Mutating a minibinder against a DUF6751 family protein

The target is a DUF6751 family protein from Oscillospiraceae.

Target sequence: MQLCREAITYYRLDESDRIIEAIPLRGSWFAKSVSGLTDKGLAFAQVVECRIPVENAPDGFAPRAGDMLLRGAPPADAQTAAALKRAHGAATVKAVRDNRRTVLAPHWKLEVV

Starting binder: GIEELFKKVKNRPPYEAADMIALALRERGYSREILIFVVDLFLDVFEKNLSPEEIEKVLDDYGKQNPYILQALADLLQQ

Backbone model:
């Protein structure tokens, strides 16, 4: 089985949600279910985890919460974070785990919503 | 099951334990993607203190998306 080869675009945003940088990457896009009790009974929600092997990221890649992630290549016609969210389903990075300290499997883990 | 695997390595620093698990899988021919997913599962269990129900749900999600992850864990449990 080969490594995950999904196209993923990372967008660095400034404090005004302007796109500073668009970084096309290869990684994994993994949806998982979490459960919770709601007013309507037991419900399941999807959370998405994205894993980027360090070799697929440029030097100095430093993902952070508040940035944006898109499954797929960067679309040619979308120039704003709002357009990417509205038209292409881009998601906000909620959490970052720095797993570069693993020797055999160094990677970044991003949770998005 | 998977709880026995985590007991085997839990007295080590988490990233050292994760690399021990990853090495065992690499020696058995598992791909880098499998190593990454198993490392993430192990770190999630330690850092998020997942309940047995939450662990079973994560394993079910892994199996639906890549059944080789469950096979890799089963192979480790037979050591």
């Amino acid at each position: 089985m080969q490594l995950c080869r999904e196209a993923i675009t990372y967008y660095r945003l400034d404090e005004s949600d302007r796109i500073i940088e668009a970084i096309p990457l290869r990684g994994s896009w993994f949806a998982k279910s979490v459960s919770g009790l709601t007013d309507k009974g037991l419900a399941f929600a999807q959370v998405v985890e994205c894993r980027i092997p360090v070799e697929n990221a440029p030097d100095g890649f430093a993902p952070r919460a508040g940035d944006m992630l898109l499954r797929g290549a960067p679309p040619a016609d979308a120039q704003t974070a709002a357009a990417l969210k509205r038209a292409h389903g881009a998601a906000t990075v909620k959490a970052v785990r720095d797993n570069r300290r693993t020797v055999l499997a160094p990677h970044w883990k991003l949770e998005v919503v | 099951g998977i709880e026995e695997l985590f007991k085997k390595v839990k007295n080590r620093p988490p990233y050292e334990a994760a690399d021990m698990i990853a090495l065992a899988l690499r020696e058995r021919g598992y791909s880098r993607e499998i190593l990454i997913f198993v490392v993430d599962l192990f770190l999630d269990v330690f850092e998020k203190n997942l309940s047995p129900e939450e662990i079973e749900k994560v394993l079910d999600d892994y199996g639906k998306q890549n059944p080789y992850i469950l096979q890799a864990l089963a192979d480790l449990l037979q050591q």

All structures and binding changes here come from a model's prediction of each variant's interface, not from measurement.

1. The first round makes the mutation K57L in the binder's helix 4, which is expected to leave affinity about unchanged. The lysine only grazes target S33 and F44, whereas leucine rests against F44. This hydrophobic contact apparently adds little, and the starting design remains the incumbent.

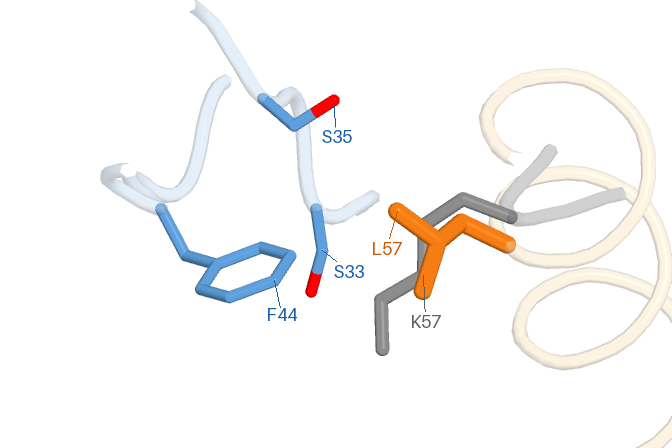
Binder mutation K57L, with the old side chain in gray, the new one in orange, and target S33, S35 and F44 in blue. Here and below, any dashes link polar atoms that lie close in one sampled model; the text goes by what most predictions agree on, which may be fewer bonds.

2. Together, E33R, L43I and D61T are computed to be neutral and are not kept. Binder R33 retains the glutamate's contacts with target L3 and C4 and adds target R5, whose like charge may offset the extra packing. Binder I43 is as marginal as the leucine was, while T61 exchanges contacts with target K32 and S33 for F30.

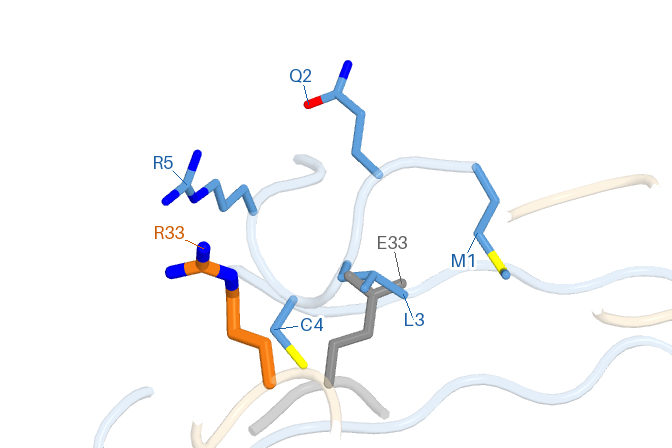
Binder mutation E33R beside target L3, C4 and R5.

3. Y15D, R32D and F37Q are expected neither to help nor to hurt as a set, so the incumbent stays. Binder D15 settles against target R101, but D32 loses the arginine's salt bridge to target E55. Binder Q37 merely brushes target F30, where the phenylalanine engaged S28, F30 and R51. Either the lost contacts matter little or the gains compensate.

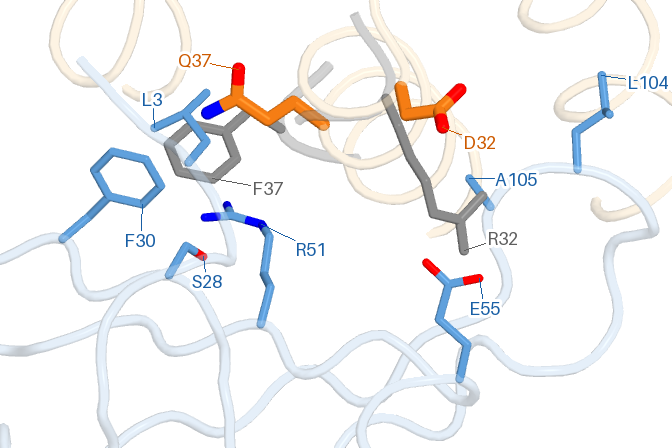
Binder mutations F37Q and R32D with target S28, F30, R51, E55 and L104.

4. The combination L43Y, D44G and Y62R is expected to reduce affinity sharply and is discarded. In the incumbent, L43 skims target R97 and N99, D44 forms salt bridges with target K32, R97 and K109, and Y62 lies against target F30. The variant cannot be placed reliably, so its contacts are unknown. Added positive charge near a basic surface is a possible cause, but no mutation can be singled out.

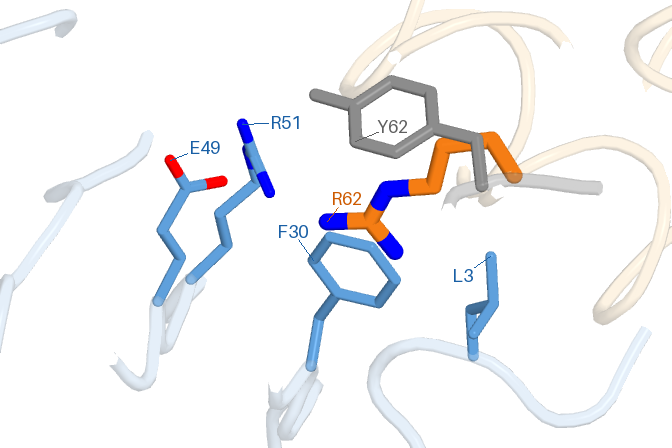
Binder mutation Y62R with target F30, E49 and R51.

5. D19E, A22V and I36F are jointly computed to be unfavorable, and the incumbent stands. Binder D19 and A22 ordinarily meet the target loop from T102 to L104, while I36 nestles among target R51, P53, A105 and H107. All three replacements are larger, which suggests crowding, although there is no trustworthy model of the new complex to confirm it.

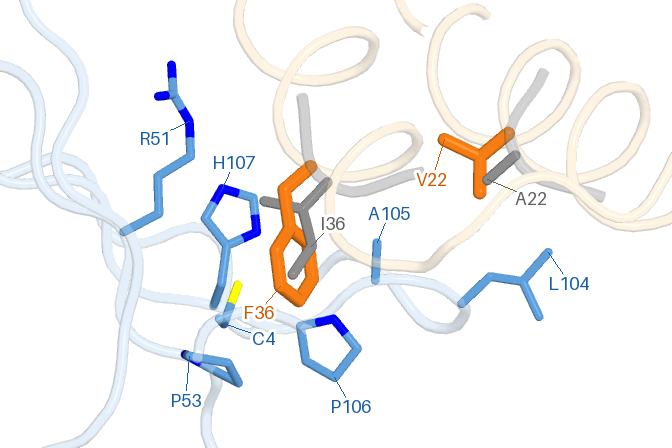
Binder mutations I36F and A22V with target R51, P53, L104, A105 and H107.

6. Made alone, D19L is expected to hurt binding and is dropped. The aspartate, in helix 2, touches target T102 and V103 and hydrogen bonds to the backbone of V103 and L104. Leucine's side chain cannot accept hydrogen bonds. The variant's placement is uncertain, but the loop plausibly needs a polar partner here.

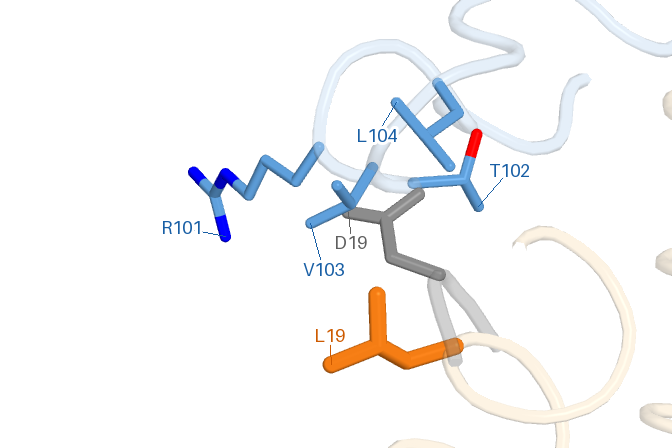
Binder mutation D19L beside target R101, T102, V103 and L104.

7. E47L, in helix 3, is computed to make little difference, so the glutamate stays. Its salt bridge to target R97 gives way to a glancing contact from leucine. That ion pair seems dispensable.

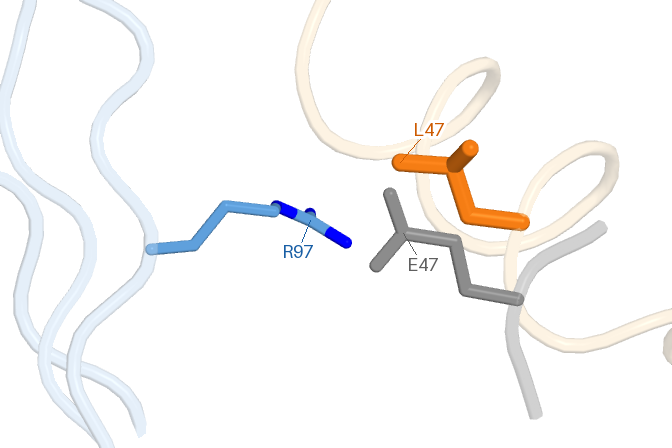
Binder mutation E47L with target R97.

8. With V39Y, also in helix 3, affinity is expected to hold steady. Valine contacts target A105, whereas the longer tyrosine reaches N99, T102 and H107. Meanwhile binder D19 loses its hydrogen bonds to the loop backbone and bonds to target T102 instead. The exchange appears even, and the mutation is not retained.

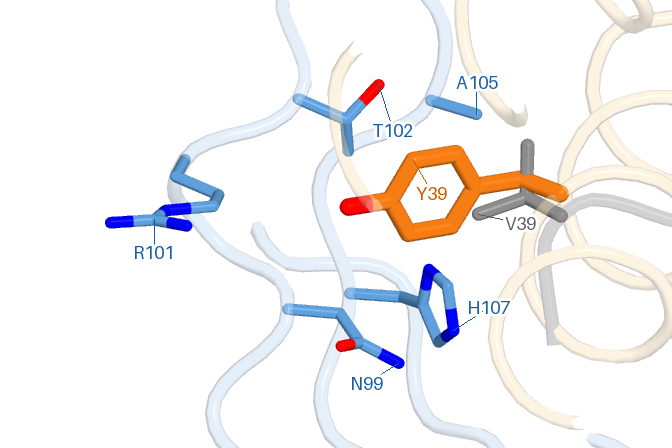
Binder mutation V39Y among target N99, T102, A105 and H107.

9. This round combines R32M, I36M and D40L, and is computed to be strongly unfavorable. No dependable arrangement of the complex emerges, and the incumbent is kept. The mutations remove binder R32's salt bridge to target E55, reshape the well-surrounded binder I36, and eliminate binder D40's salt bridge to target R51 and hydrogen bond to N99. Losing an acid beside basic residues could be costly, though this round does not separate the effects.

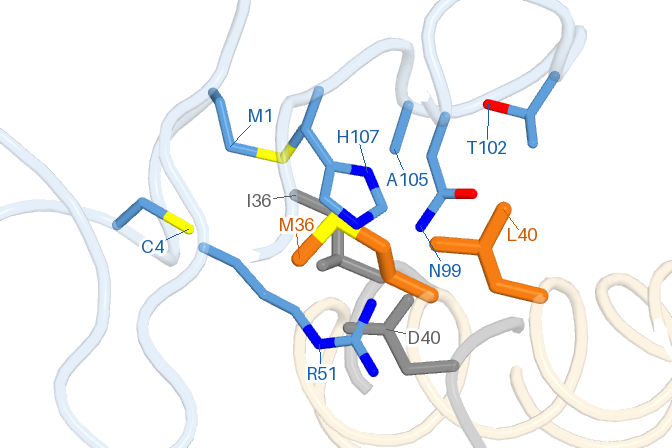
Binder mutations I36M and D40L with target R51, N99, A105 and H107.

10. No appreciable change in affinity is expected from D19E, L23N and Q65F, which are set aside. Binder E19 still hydrogen bonds to the backbone of target V103, N23 still meets target L104, and F65 adds target L3 to the existing contact with F30. Because glutamate is tolerated here, A22V or I36F becomes the likelier source of the loss in round 5.

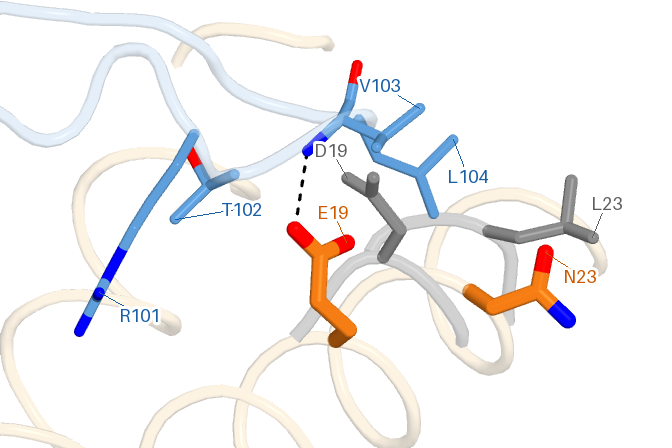
Binder mutations D19E and L23N beside target T102, V103 and L104.

11. The charge reversal E47R is computed to be neutral and is not adopted. The salt bridge to target R97 becomes a contact between like charges, perhaps balanced by the arginine's new hydrogen bond to target N99. As in round 7, binder position 47 shows little preference for charge.

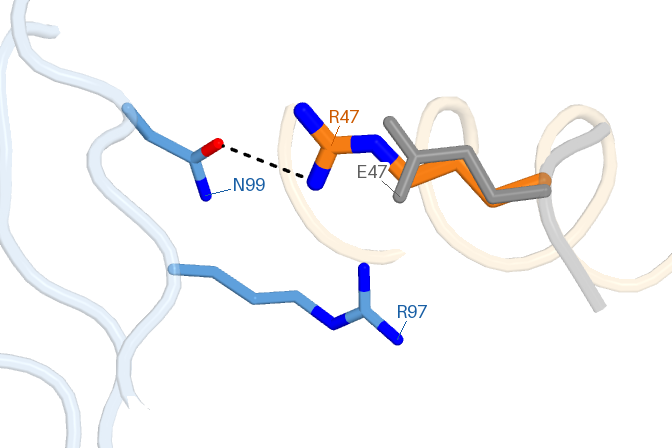
Binder mutation E47R with target R97 and N99.

12. R32V is expected to have essentially no effect on affinity, leaving the incumbent in place. Valine gives up both the salt bridge to target E55 and a hydrogen bond to the backbone of target L104, keeping only faint contacts. Interactions that look substantial can contribute little, possibly because water satisfies these polar groups about as well.

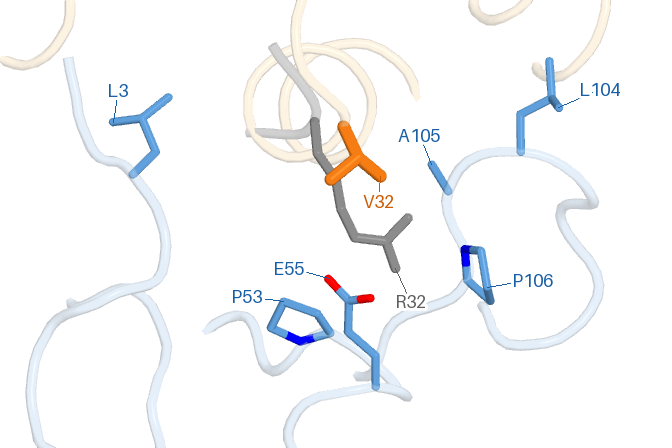
Binder mutation R32V with target E55, L104 and A105.

13. K7E, R32E and D44G together are expected to enhance affinity, and this variant becomes the incumbent. Binder position 7 has no lasting target contact before or after. Binder E32 rests on target A105 but faces the like charge of E55, and G44 loses the aspartate's salt bridges. These local changes do not explain the gain. However, the binder shifts, so that its D61 forms a salt bridge with target K32, its Y62 hydrogen bonds to target K109, and its V39 meets target H107. The new seating may be responsible, though no single mutation can be credited. D44G, also present in round 4, is evidently tolerable in this setting.

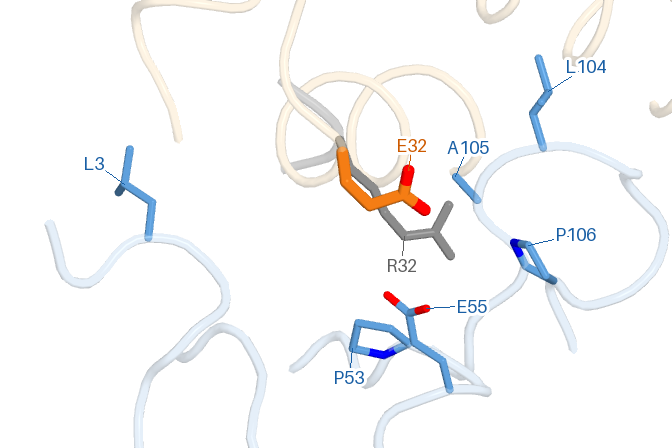
Binder mutation R32E with target E55, L104 and A105.

14. Applied to the new incumbent, L23D, D61L and Y68F are expected to reduce affinity and are rejected. The binder adopts a different orientation. Its position 23 leaves target L104 to pair with target K32, while position 61 loses its salt bridge to that lysine and only skims target V103. Binder position 68 has no stable contact either way. Swapping the hydrophobic and acidic side chains may leave each mismatched with its former partner.

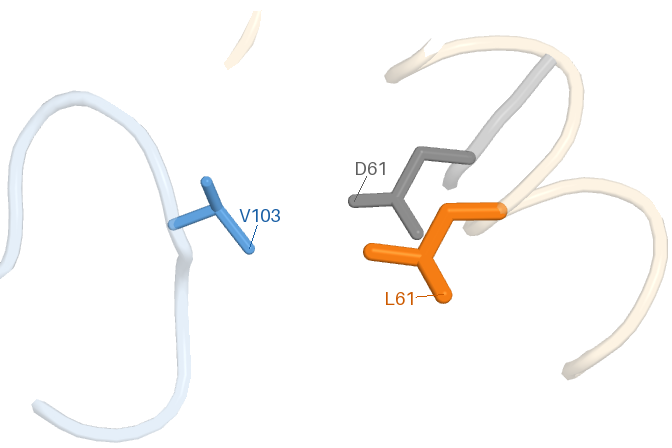
Binder mutation D61L near target V103, with the old binder laid onto the new pose.

15. F37L, in helix 3, is computed to be favorable and is carried forward. Both side chains lie against target R51, and the only other difference is that binder D61 loses its packing with target K32. Leucine may fit the shifted interface more comfortably than a ring, but the contacts offer no clear explanation.

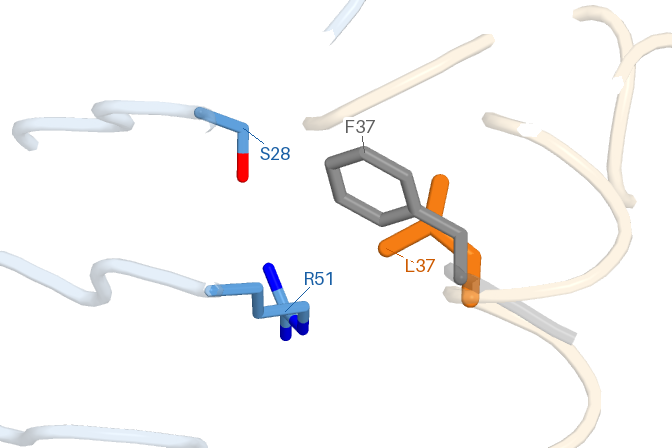
Binder mutation F37L with target S28 and R51.

16. Q65W, in helix 4, is expected to hurt binding severely, so the glutamine stays. In the incumbent it touches target F30 and hydrogen bonds to target E49 and R51, whereas the variant has no reliable placement. Tryptophan probably cannot reproduce those bonds and may be too bulky. Phenylalanine is tolerated in round 10, but with other mutations and in a design where the glutamine lacks these bonds.

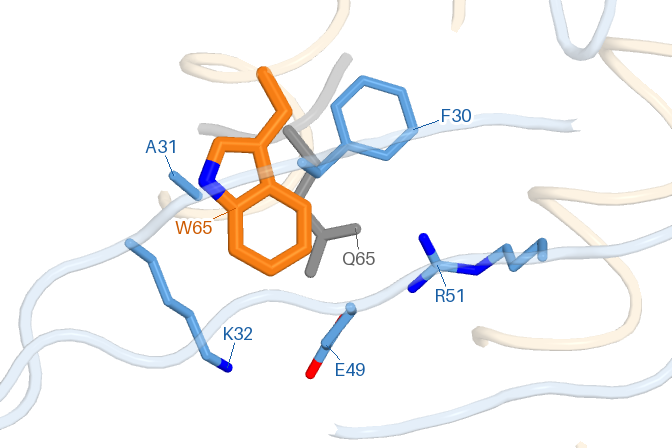
Binder mutation Q65W with target F30, E49 and R51.

17. E3M, in helix 1, is expected to help binding and joins the incumbent. Neither side chain makes a persistent contact with the target. Elsewhere, binder Y62 gains a hydrogen bond to target R51, so the benefit may be indirect, although the contacts do not reveal how it arises.

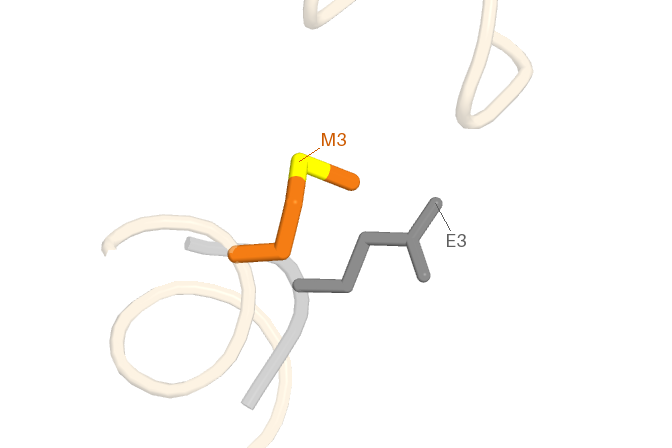
Binder mutation E3M, with no target residue near enough to be drawn.

The best design carries E3M, K7E, R32E, F37L and D44G. It is computed to be far more favorable than the start, and its interface is predicted with confidence.

Final binder: GIMELFEKVKNRPPYEAADMIALALRERGYSEEILILVVDLFLGVFEKNLSPEEIEKVLDDYGKQNPYILQALADLLQQ

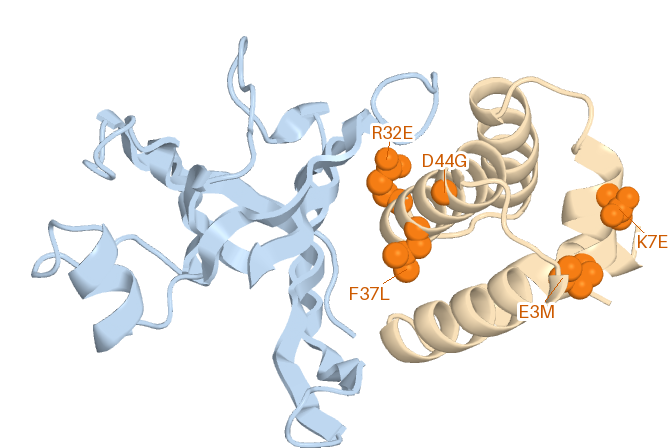
The whole final complex, with the target in pale blue, the binder in pale orange, and side chains that differ from the start as orange spheres.

The predictions favor a binder that holds the target loop around L104 with both polar and hydrophobic groups. In helix 2, binder position 19 suits an acid that can accept backbone hydrogen bonds, with aspartate retained and glutamate tolerated. Binder A22, L23 and R26 cover target L104.

In helix 3, the favored pattern is moderately sized aliphatic side chains beside an acid. Binder I36 fits among target R51, P53, A105 and H107, and leucine is preferred to phenylalanine at position 37. Binder D40 forms salt bridges with target R51, R97 and K109. In helix 4, the favored side chains are polar: D61 pairs with target K32, Y62 bonds to target R51 and K109, and Q65 bonds to target E49 and R51. Binder positions 32, 47 and 57 are permissive, and position 44 can do without its acid.

The clearest things to avoid, according to the predictions, are leucine at binder position 19 and tryptophan at 65. Enlarging positions 22 and 36, removing the acid at 40, or placing aspartate at 23, leucine at 61 or arginine at 62 also looks risky, though that evidence comes only from combined mutations.